# Fitting a nanobody to a DUF3617 protein

A phenylalanine on one of the target's strands sits beneath the nanobody's CDR2 loop, beside a patch of methionine, isoleucine and leucine. The target is a DUF3617 family protein from Pseudocitrobacter faecalis. Every structure and outcome here is a prediction from a computed interface, not a measurement.

Target sequence: MKRVKLAAIFAFTLAGSHSAMALDIQPGEWVRESTGKTTHVCYTEKMVAHLKKISPGNETTKEGCTNKYTKNTDTLLVNETICYKQDTKMHSVVEEKKISDTELRMNIKMDLESGGKKASFNTETVEKFVGKECSEASKGKAQK

Starting nanobody: EVQLVESGGGLVQAGGSLRLSCVASGIPYPLLALAWYRQPPGNERDWVATIALETTYYADSVKGRFTVSRDNAKNTLYLQMNSLEPEDTATYYCWDFGRAIWGQGTLVTVSS

Co-folded model of the target and the binder:
Amino acid sequence: MKRVKLAAIFAFTLAGSHSAMALDIQPGEWVRESTGKTTHVCYTEKMVAHLKKISPGNETTKEGCTNKYTKNTDTLLVNETICYKQDTKMHSVVEEKKISDTELRMNIKMDLESGGKKASFNTETVEKFVGKECSEASKGKAQK
Amino acid sequence: EVQLVESGGGLVQAGGSLRLSCVASGIPYPLLALAWYRQPPGNERDWVATIALETTYYADSVKGRFTVSRDNAKNTLYLQMNSLEPEDTATYYCWDFGRAIWGQGTLVTVSS
């Protein structure tokens, strides 16, 4: 029956499942540790939901910088930035990897030239879940 | 949601000092590479200083007088300006390379 063929085309909505693959971060307060320093960060439900809308390969170019996400899976988010801005050239790759429901690892690779001086960096930051409720400081804004 | 907010500008006599701050908000990623730029009245924005992780870079006109630093726990970039000269008069802007955003600027006026 030809209408059953249209129902099989409705299974084509599986193409929408590509937007369901996104880094799976538990919303709440996390502690980010790097080089002996700590920062509290709030991954809100709104921010986490936004990750599901990121399609790899989409670029934004602004003010001499190009930014894009190159991967977005349930365990890996990769962001690349390339800047050419007065006296500075920068290329960075930031990887956010899910280790578990309570642990993320962020790896940062960066090449920079500024003021005639060059540097390269490769570093890792560990992020650990604190709890579902964010402190006021980690939120950064008054809520209404 | 992502924004940079500068503060600490004002009027100061030549030879004096000021400390500028730039606070980043709404950003889940660490601050990777941040810079100070300045715009003298009627001129283009000029690069002042960059900090990337622990490495600092300075324009020749400010070396030895200005120090850039940051506090990652507070998501704050600093510019310590010493031995100020009238030529340092400008609106000072912070810039985030990772996000390609400016702050609103803070005015520094150095009088003789």

Numbering is sequential along each chain, not by an antibody scheme. Each round mutates the template, the best design so far, which stays in place unless a variant improves on it.

## Round 1

Would one anticipate P28V/L53I/G98Y to bind less well than the template?

Prediction: Yes, weaker binding is anticipated. In CDR1, Val28 touches the target's Met47 but lacks proline's backbone hydrogen bond to Arg32 and contact with Tyr43. Ile53 in CDR2 still meets target Phe121, and Tyr98 in CDR3 reaches Thr81 and Val94. No single mutation can be blamed.

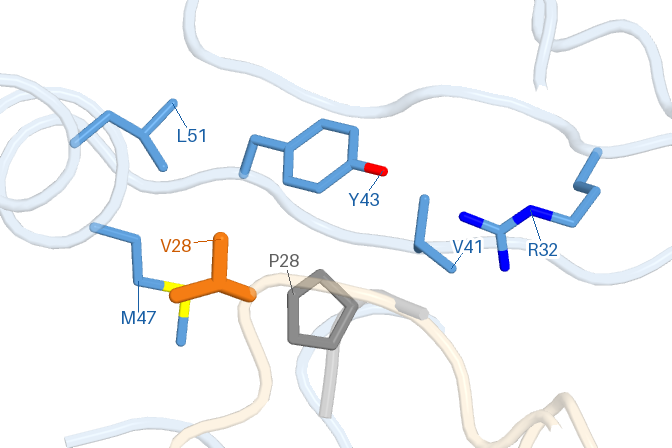
P28V near target Arg32, Tyr43 and Met47, with the old side chain gray, the new one orange and target residues blue. These views use one predicted model apiece and draw its polar contacts as dashes; only those that persist from model to model count as bonds in the text.

## Round 2

What is the net effect of Y29F/L32I/Y57L on binding?

Prediction: A net loss. In CDR1, Phe29 trades the target's Met106 for Leu77 and Glu96, while Ile32 adds Met110. In CDR2, Leu57 keeps target Leu112 and Lys117 but misses Ser114. Losing the hydroxyl at 29 or the ring at 57 could be responsible.

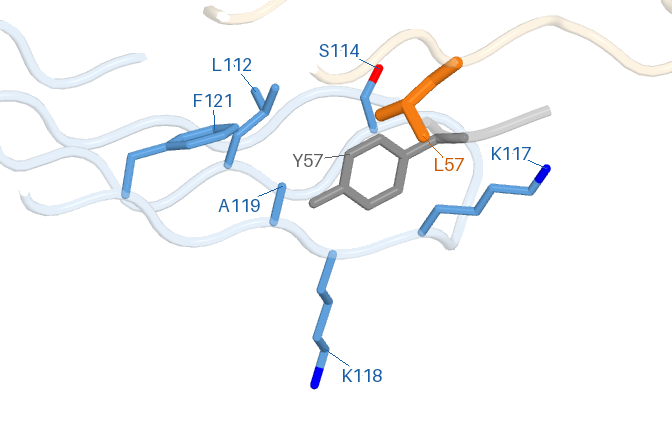
Y57L beside target Leu112, Ser114 and Lys117.

## Round 3

Would dropping A52H/Y57F/F97Q from the panel mean missing a better binder?

Prediction: No, binding is expected to fall sharply. The variant has no reliable placement on the target, so its contacts are unknown. In the template, Ala52 of CDR2 touches target Phe121, Tyr57 covers Leu112, and Phe97 of CDR3 lies against Cys83, Thr88 and Met90. Polar glutamine may suit that last, largely nonpolar spot poorly.

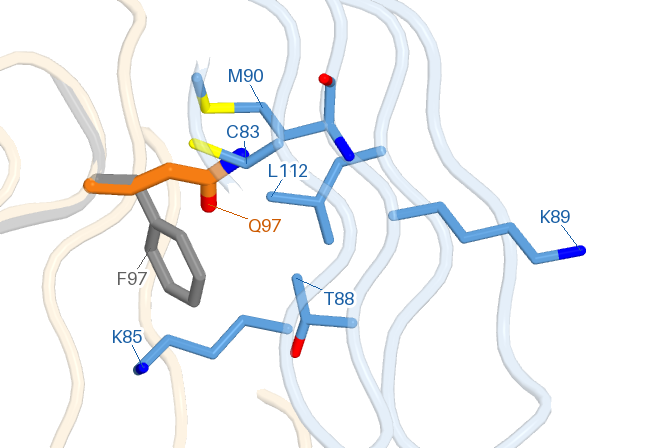
F97Q overlaid on the template's pose, near target Cys83, Thr88 and Met90.

## Round 4

Should one anticipate weaker binding from A52L?

Prediction: Yes, much weaker binding is anticipated. Alanine's methyl group rests against the target's Phe121, but with leucine no dependable complex emerges. Leucine matches the hydrophobic surroundings, so its size is the likelier problem.

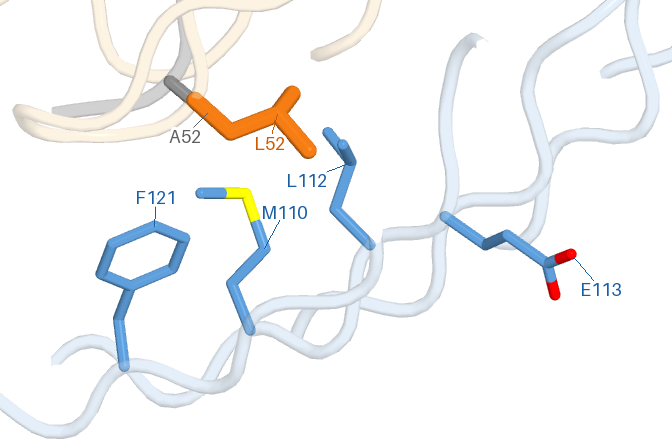
A52L overlaid on the template's pose, near target Met110, Leu112 and Phe121.

## Round 5

What is the net effect on binding of A52M?

Prediction: A large net loss. Again the nanobody cannot be placed with confidence. Methionine is unbranched and flexible, yet it apparently cannot use the space alanine occupies beside target Phe121.

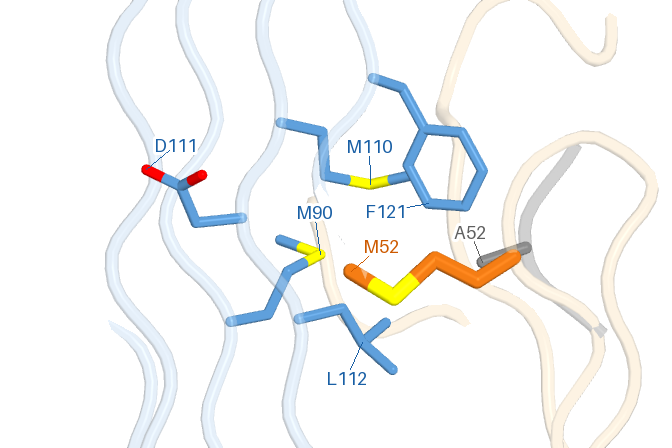
A52M overlaid on the template's pose, near target Met110, Leu112 and Phe121.

## Round 6

Would leaving out L53A mean overlooking a better binder?

Prediction: No, modelled binding declines steeply. Leu53 leans on the target's Phe121, and trimming it to alanine leaves the pose uncertain. Unlike its neighbor, this position seems to need hydrophobic bulk.

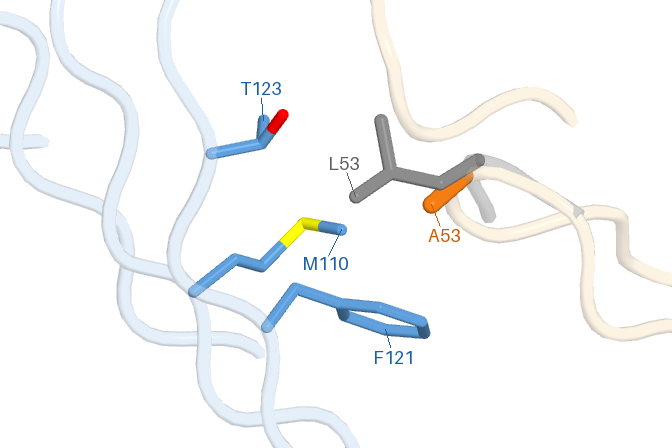
L53A overlaid on the template's pose, near target Met110, Phe121 and Thr123.

## Round 7

Is A52V anticipated to bind less well than the template?

Prediction: Yes, far less well. Valine still touches target Phe121, but the nanobody shifts: its framework Trp47 loses the target's Gly115, and its CDR3 Ala100 loses Cys65. Even a small branch here appears to disturb distant contacts.

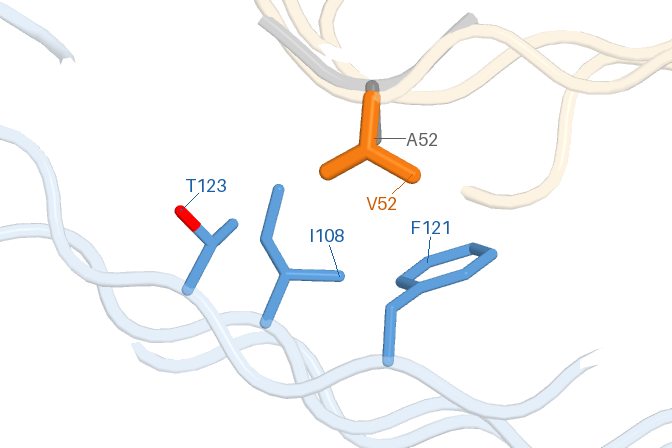
A52V near target Ile108, Phe121 and Thr123, with the template overlaid on the new pose.

## Round 8

What net change in binding follows from A52H alone?

Prediction: A large net loss. With an imidazole replacing the methyl beside target Phe121, no trustworthy pose remains. This mutation is enough to account for Round 3, which therefore says little about its other mutations.

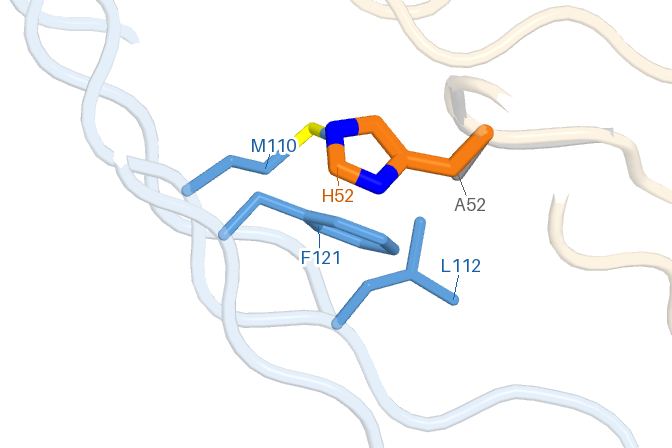
A52H overlaid on the template's pose, near target Met110, Leu112 and Phe121.

## Round 9

If L53F were dropped, would a better binder be missed?

Prediction: Yes, it is predicted to bind better, and it becomes the template. Where leucine meets only the target's Phe121, phenylalanine also spans Ile108, Met110 and Thr123. The broad ring plausibly buries more of this hydrophobic patch. The binder's Leu32 also gains target Val94, and its Trp47 a backbone hydrogen bond to Gln86.

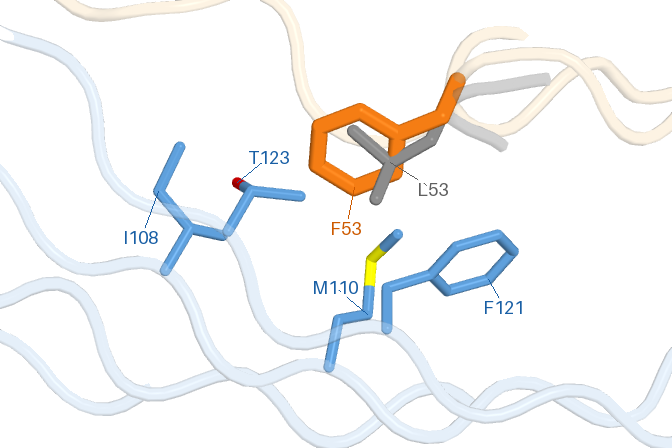
L53F against target Ile108, Met110, Phe121 and Thr123.

## Round 10

Would one expect Y57F to bind less well than the template?

Prediction: No, better binding is anticipated, and Phe57 is carried forward. Both rings touch the target's Leu112, Ser114 and Lys117, and the binder's Pro28 picks up target Val41. These contacts hardly explain the gain, though removing a hydroxyl with no hydrogen-bond partner on the target may help.

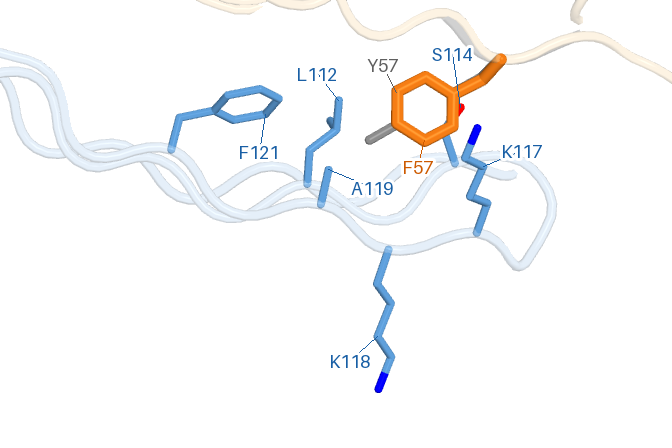
Y57F beside target Leu112, Ser114 and Lys117.

## Round 11

What is the net effect of P28V/G98N/A100Q?

Prediction: A net gain in binding, so all three mutations enter the template. Gly98 only grazes the target, whereas Asn98 hydrogen-bonds to Ser92 and, through the backbone, to Asn67. Gln100 keeps alanine's contacts with target Lys62 and Cys65 and adds hydrogen bonds to both and to Thr60. Val28 this time preserves the backbone bond to target Arg32. Amides suit the polar groups around CDR3, but the credit cannot be divided.

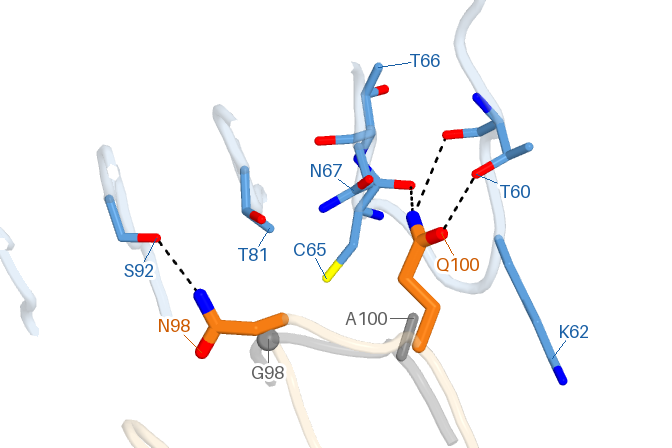
A100Q and G98N near target Thr60, Lys62, Cys65, Asn67 and Ser92.

## Round 12

Would cutting F97R from the panel discard a better binder?

Prediction: No, binding is expected to drop sharply. Arginine hydrogen-bonds to target Thr88 and keeps Met90, but gives up the ring's contacts with Cys83 and Lys85. The pose shifts, and framework Trp102 loses its hydrogen bond to target Glu63. A positive charge is probably unwelcome between a lysine and nonpolar sulfur-bearing residues.

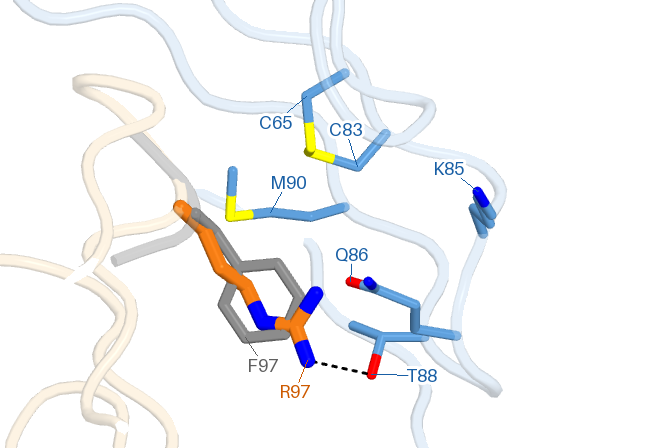
F97R near target Cys83, Lys85, Thr88 and Met90.

## Round 13

Would one anticipate I27L/P30Y/A33V to weaken binding?

Prediction: No, stronger binding is anticipated, and this CDR1 variant becomes the template. Ile27 has no lasting contact, but Leu27 meets the target's helical Lys46, Met47 and His50. Tyr30 exchanges target Arg32 for Val94 while keeping Met106, and Val33 adds Met90 to Met110. The binder's Tyr29 gains target Tyr43 and Met47 and takes over Val28's backbone bond to Arg32. The loop seems to settle more closely as a whole.

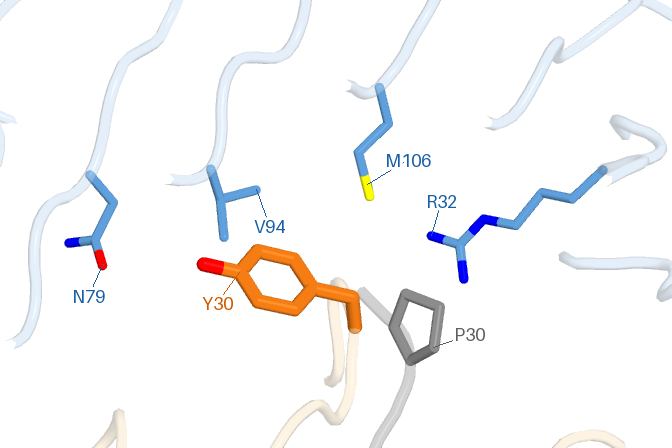
P30Y near target Arg32, Val94 and Met106.

## Round 14

What is the net effect on binding of G26L/Y29A/A52S?

Prediction: A net loss. Tyr29 nestles among the target's Tyr43, Met47, Leu51, Leu77 and Met106 and hydrogen-bonds to Glu96; alanine retains only the backbone bond to Arg32. Leu26 in CDR1 reaches target Lys139 through Lys141, which glycine does not, and Ser52 still touches Phe121. The vacated tyrosine site is the likeliest cause, though it is not tested alone.

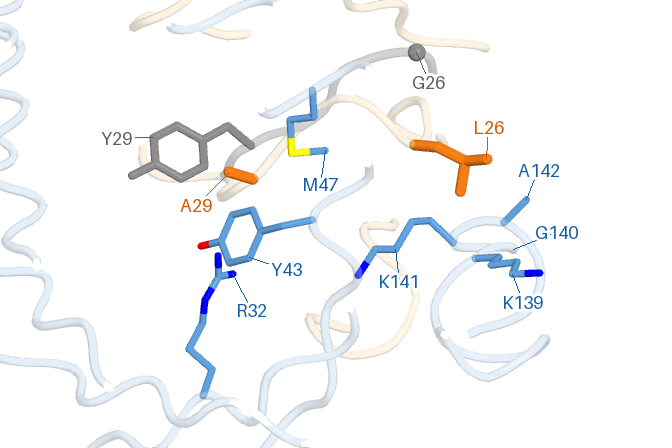
Y29A and G26L near target Arg32, Tyr43, Met47 and Lys139 through Lys141.

## Round 15

Would skipping N98H mean missing a better binder?

Prediction: No, modelled binding is about the same, so Asn98 stays. Histidine keeps the bonds to target Asn67 and Ser92, replaces a hydrogen bond to Thr81 with simple contact, and adds Met90. The binder's Leu32 loses target Met110. The trade appears even, suggesting that either polar side chain can serve.

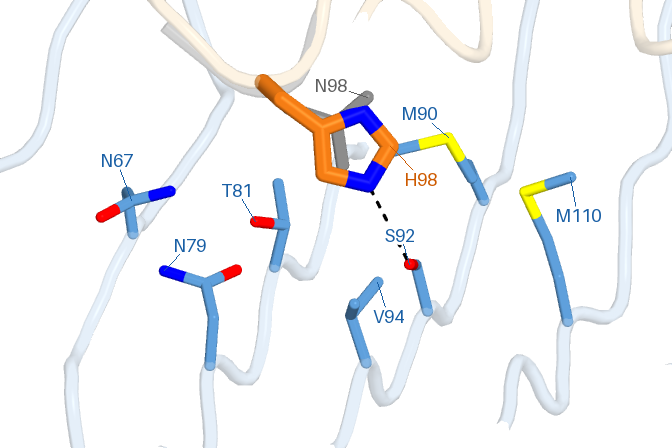
N98H near target Asn67, Thr81, Met90 and Ser92.

## Round 16

Should L27F/A52V/F53Y be expected to bind less well than the template?

Prediction: Yes, weaker binding is anticipated. Phe27 keeps only Met47 on the target's helix. Tyr53 hydrogen-bonds to target Thr123 but leaves Ile108 and Met110, while Val52 adds Met110 and Leu112. Given Round 7, those extra valine contacts may reflect crowding, although any of the mutations could contribute.

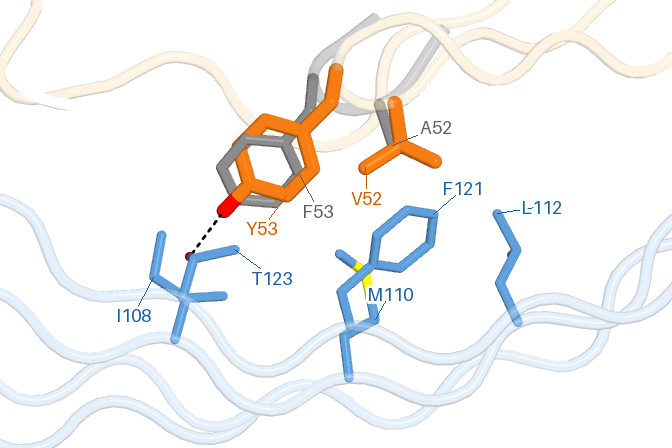
F53Y and A52V near target Ile108, Met110, Leu112, Phe121 and Thr123.

## Round 17

What net effect does Y29P/F53V/N98Y have on binding?

Prediction: A large net loss. Pro29 makes no stable contact, and neighboring Tyr30 loses the target's Val94 and Met106. Val53 retains only target Phe121. Tyr98 keeps the bonds to target Asn67 and Ser92 and touches Val94. Removing the rings at both 29 and 53 probably outweighs anything gained there.

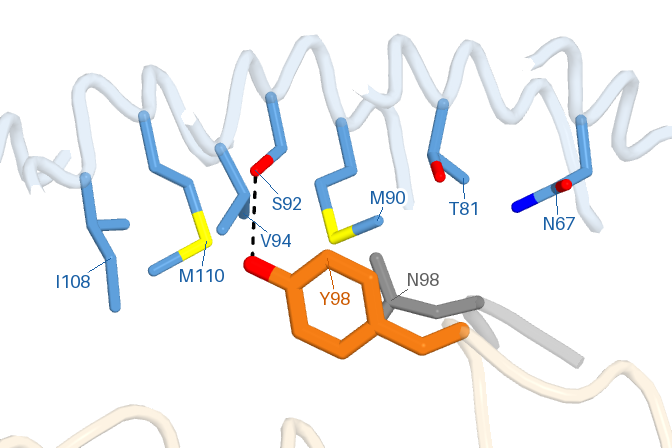
N98Y near target Asn67, Thr81, Ser92 and Val94.

## Round 18

Would dropping Y29R/F53D/F97L mean missing a better binder?

Prediction: No, binding is expected to decline steeply. Arg29 forms salt bridges with the target's Glu96 and Glu127, but sits near the like-charged Arg32 and abandons most of tyrosine's hydrophobic contacts. Asp53 brings a charge to target Phe121 and loses the rest of that patch. Leu97 keeps target Cys83 and Met90, swapping Lys85 and Thr88 for Cys65. The salt bridges apparently cannot repay these combined losses.

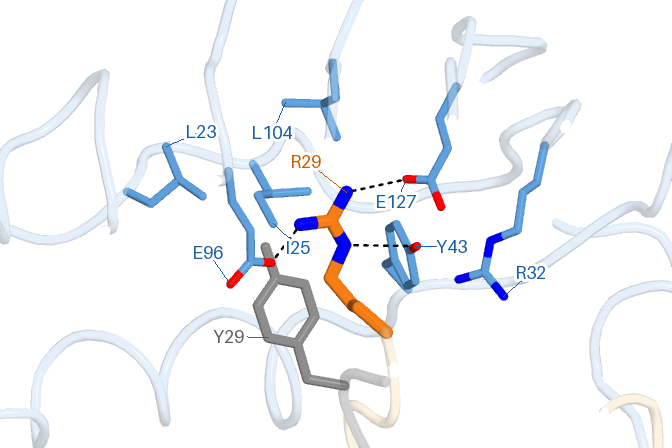
Y29R near target Arg32, Tyr43, Glu96 and Glu127.

## The resulting design

The best design is the Round 13 template, I27L/P28V/P30Y/A33V/L53F/Y57F/G98N/A100Q. It is predicted to bind far better than the starting nanobody, with a confidently modelled interface.

Final nanobody: EVQLVESGGGLVQAGGSLRLSCVASGLVYYLLVLAWYRQPPGNERDWVATIAFETTFYADSVKGRFTVSRDNAKNTLYLQMNSLEPEDTATYYCWDFNRQIWGQGTLVTVSS

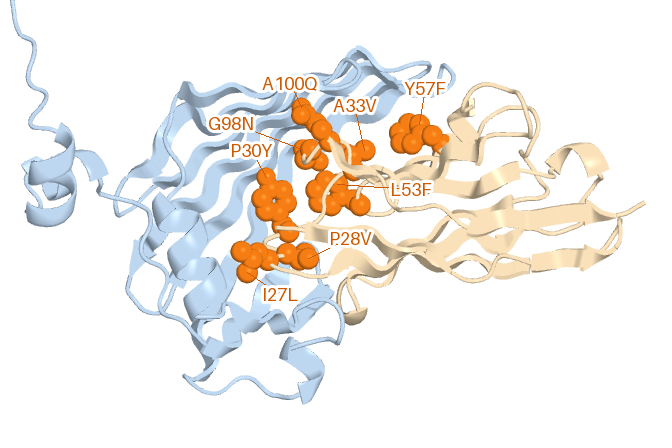
The final complex, with the target pale blue, the binder pale orange and side chains that differ from the start as orange spheres.

## What this target wants

The predictions favor a small residue beside a large one over the target's Phe121: alanine at binder position 52, and phenylalanine at 53 to reach Ile108 and Met110. They also favor phenylalanine at 57, over target Leu112, and at 97, against Cys83 and Met90.

Support elsewhere comes mostly from combined mutations. In CDR1, the predictions favor Tyr29, which pairs hydrophobic contact with a hydrogen bond to target Glu96, flanked by Leu27 on the helix and Tyr30 and Val33 on the strands. In CDR3, they favor neutral hydrogen bonders: asparagine or histidine at 98 for target Ser92, and glutamine at 100 for Thr60. The unmutated framework residues Trp47 and Trp102 add contacts around target Gln86 and Glu63.

The predictions argue against enlarging binder position 52, shrinking 53, placing arginine at 97 and, less directly, replacing Tyr29. Trading an aromatic ring's broad contact for a charged group is never favored in these rounds, even when new hydrogen bonds or salt bridges form.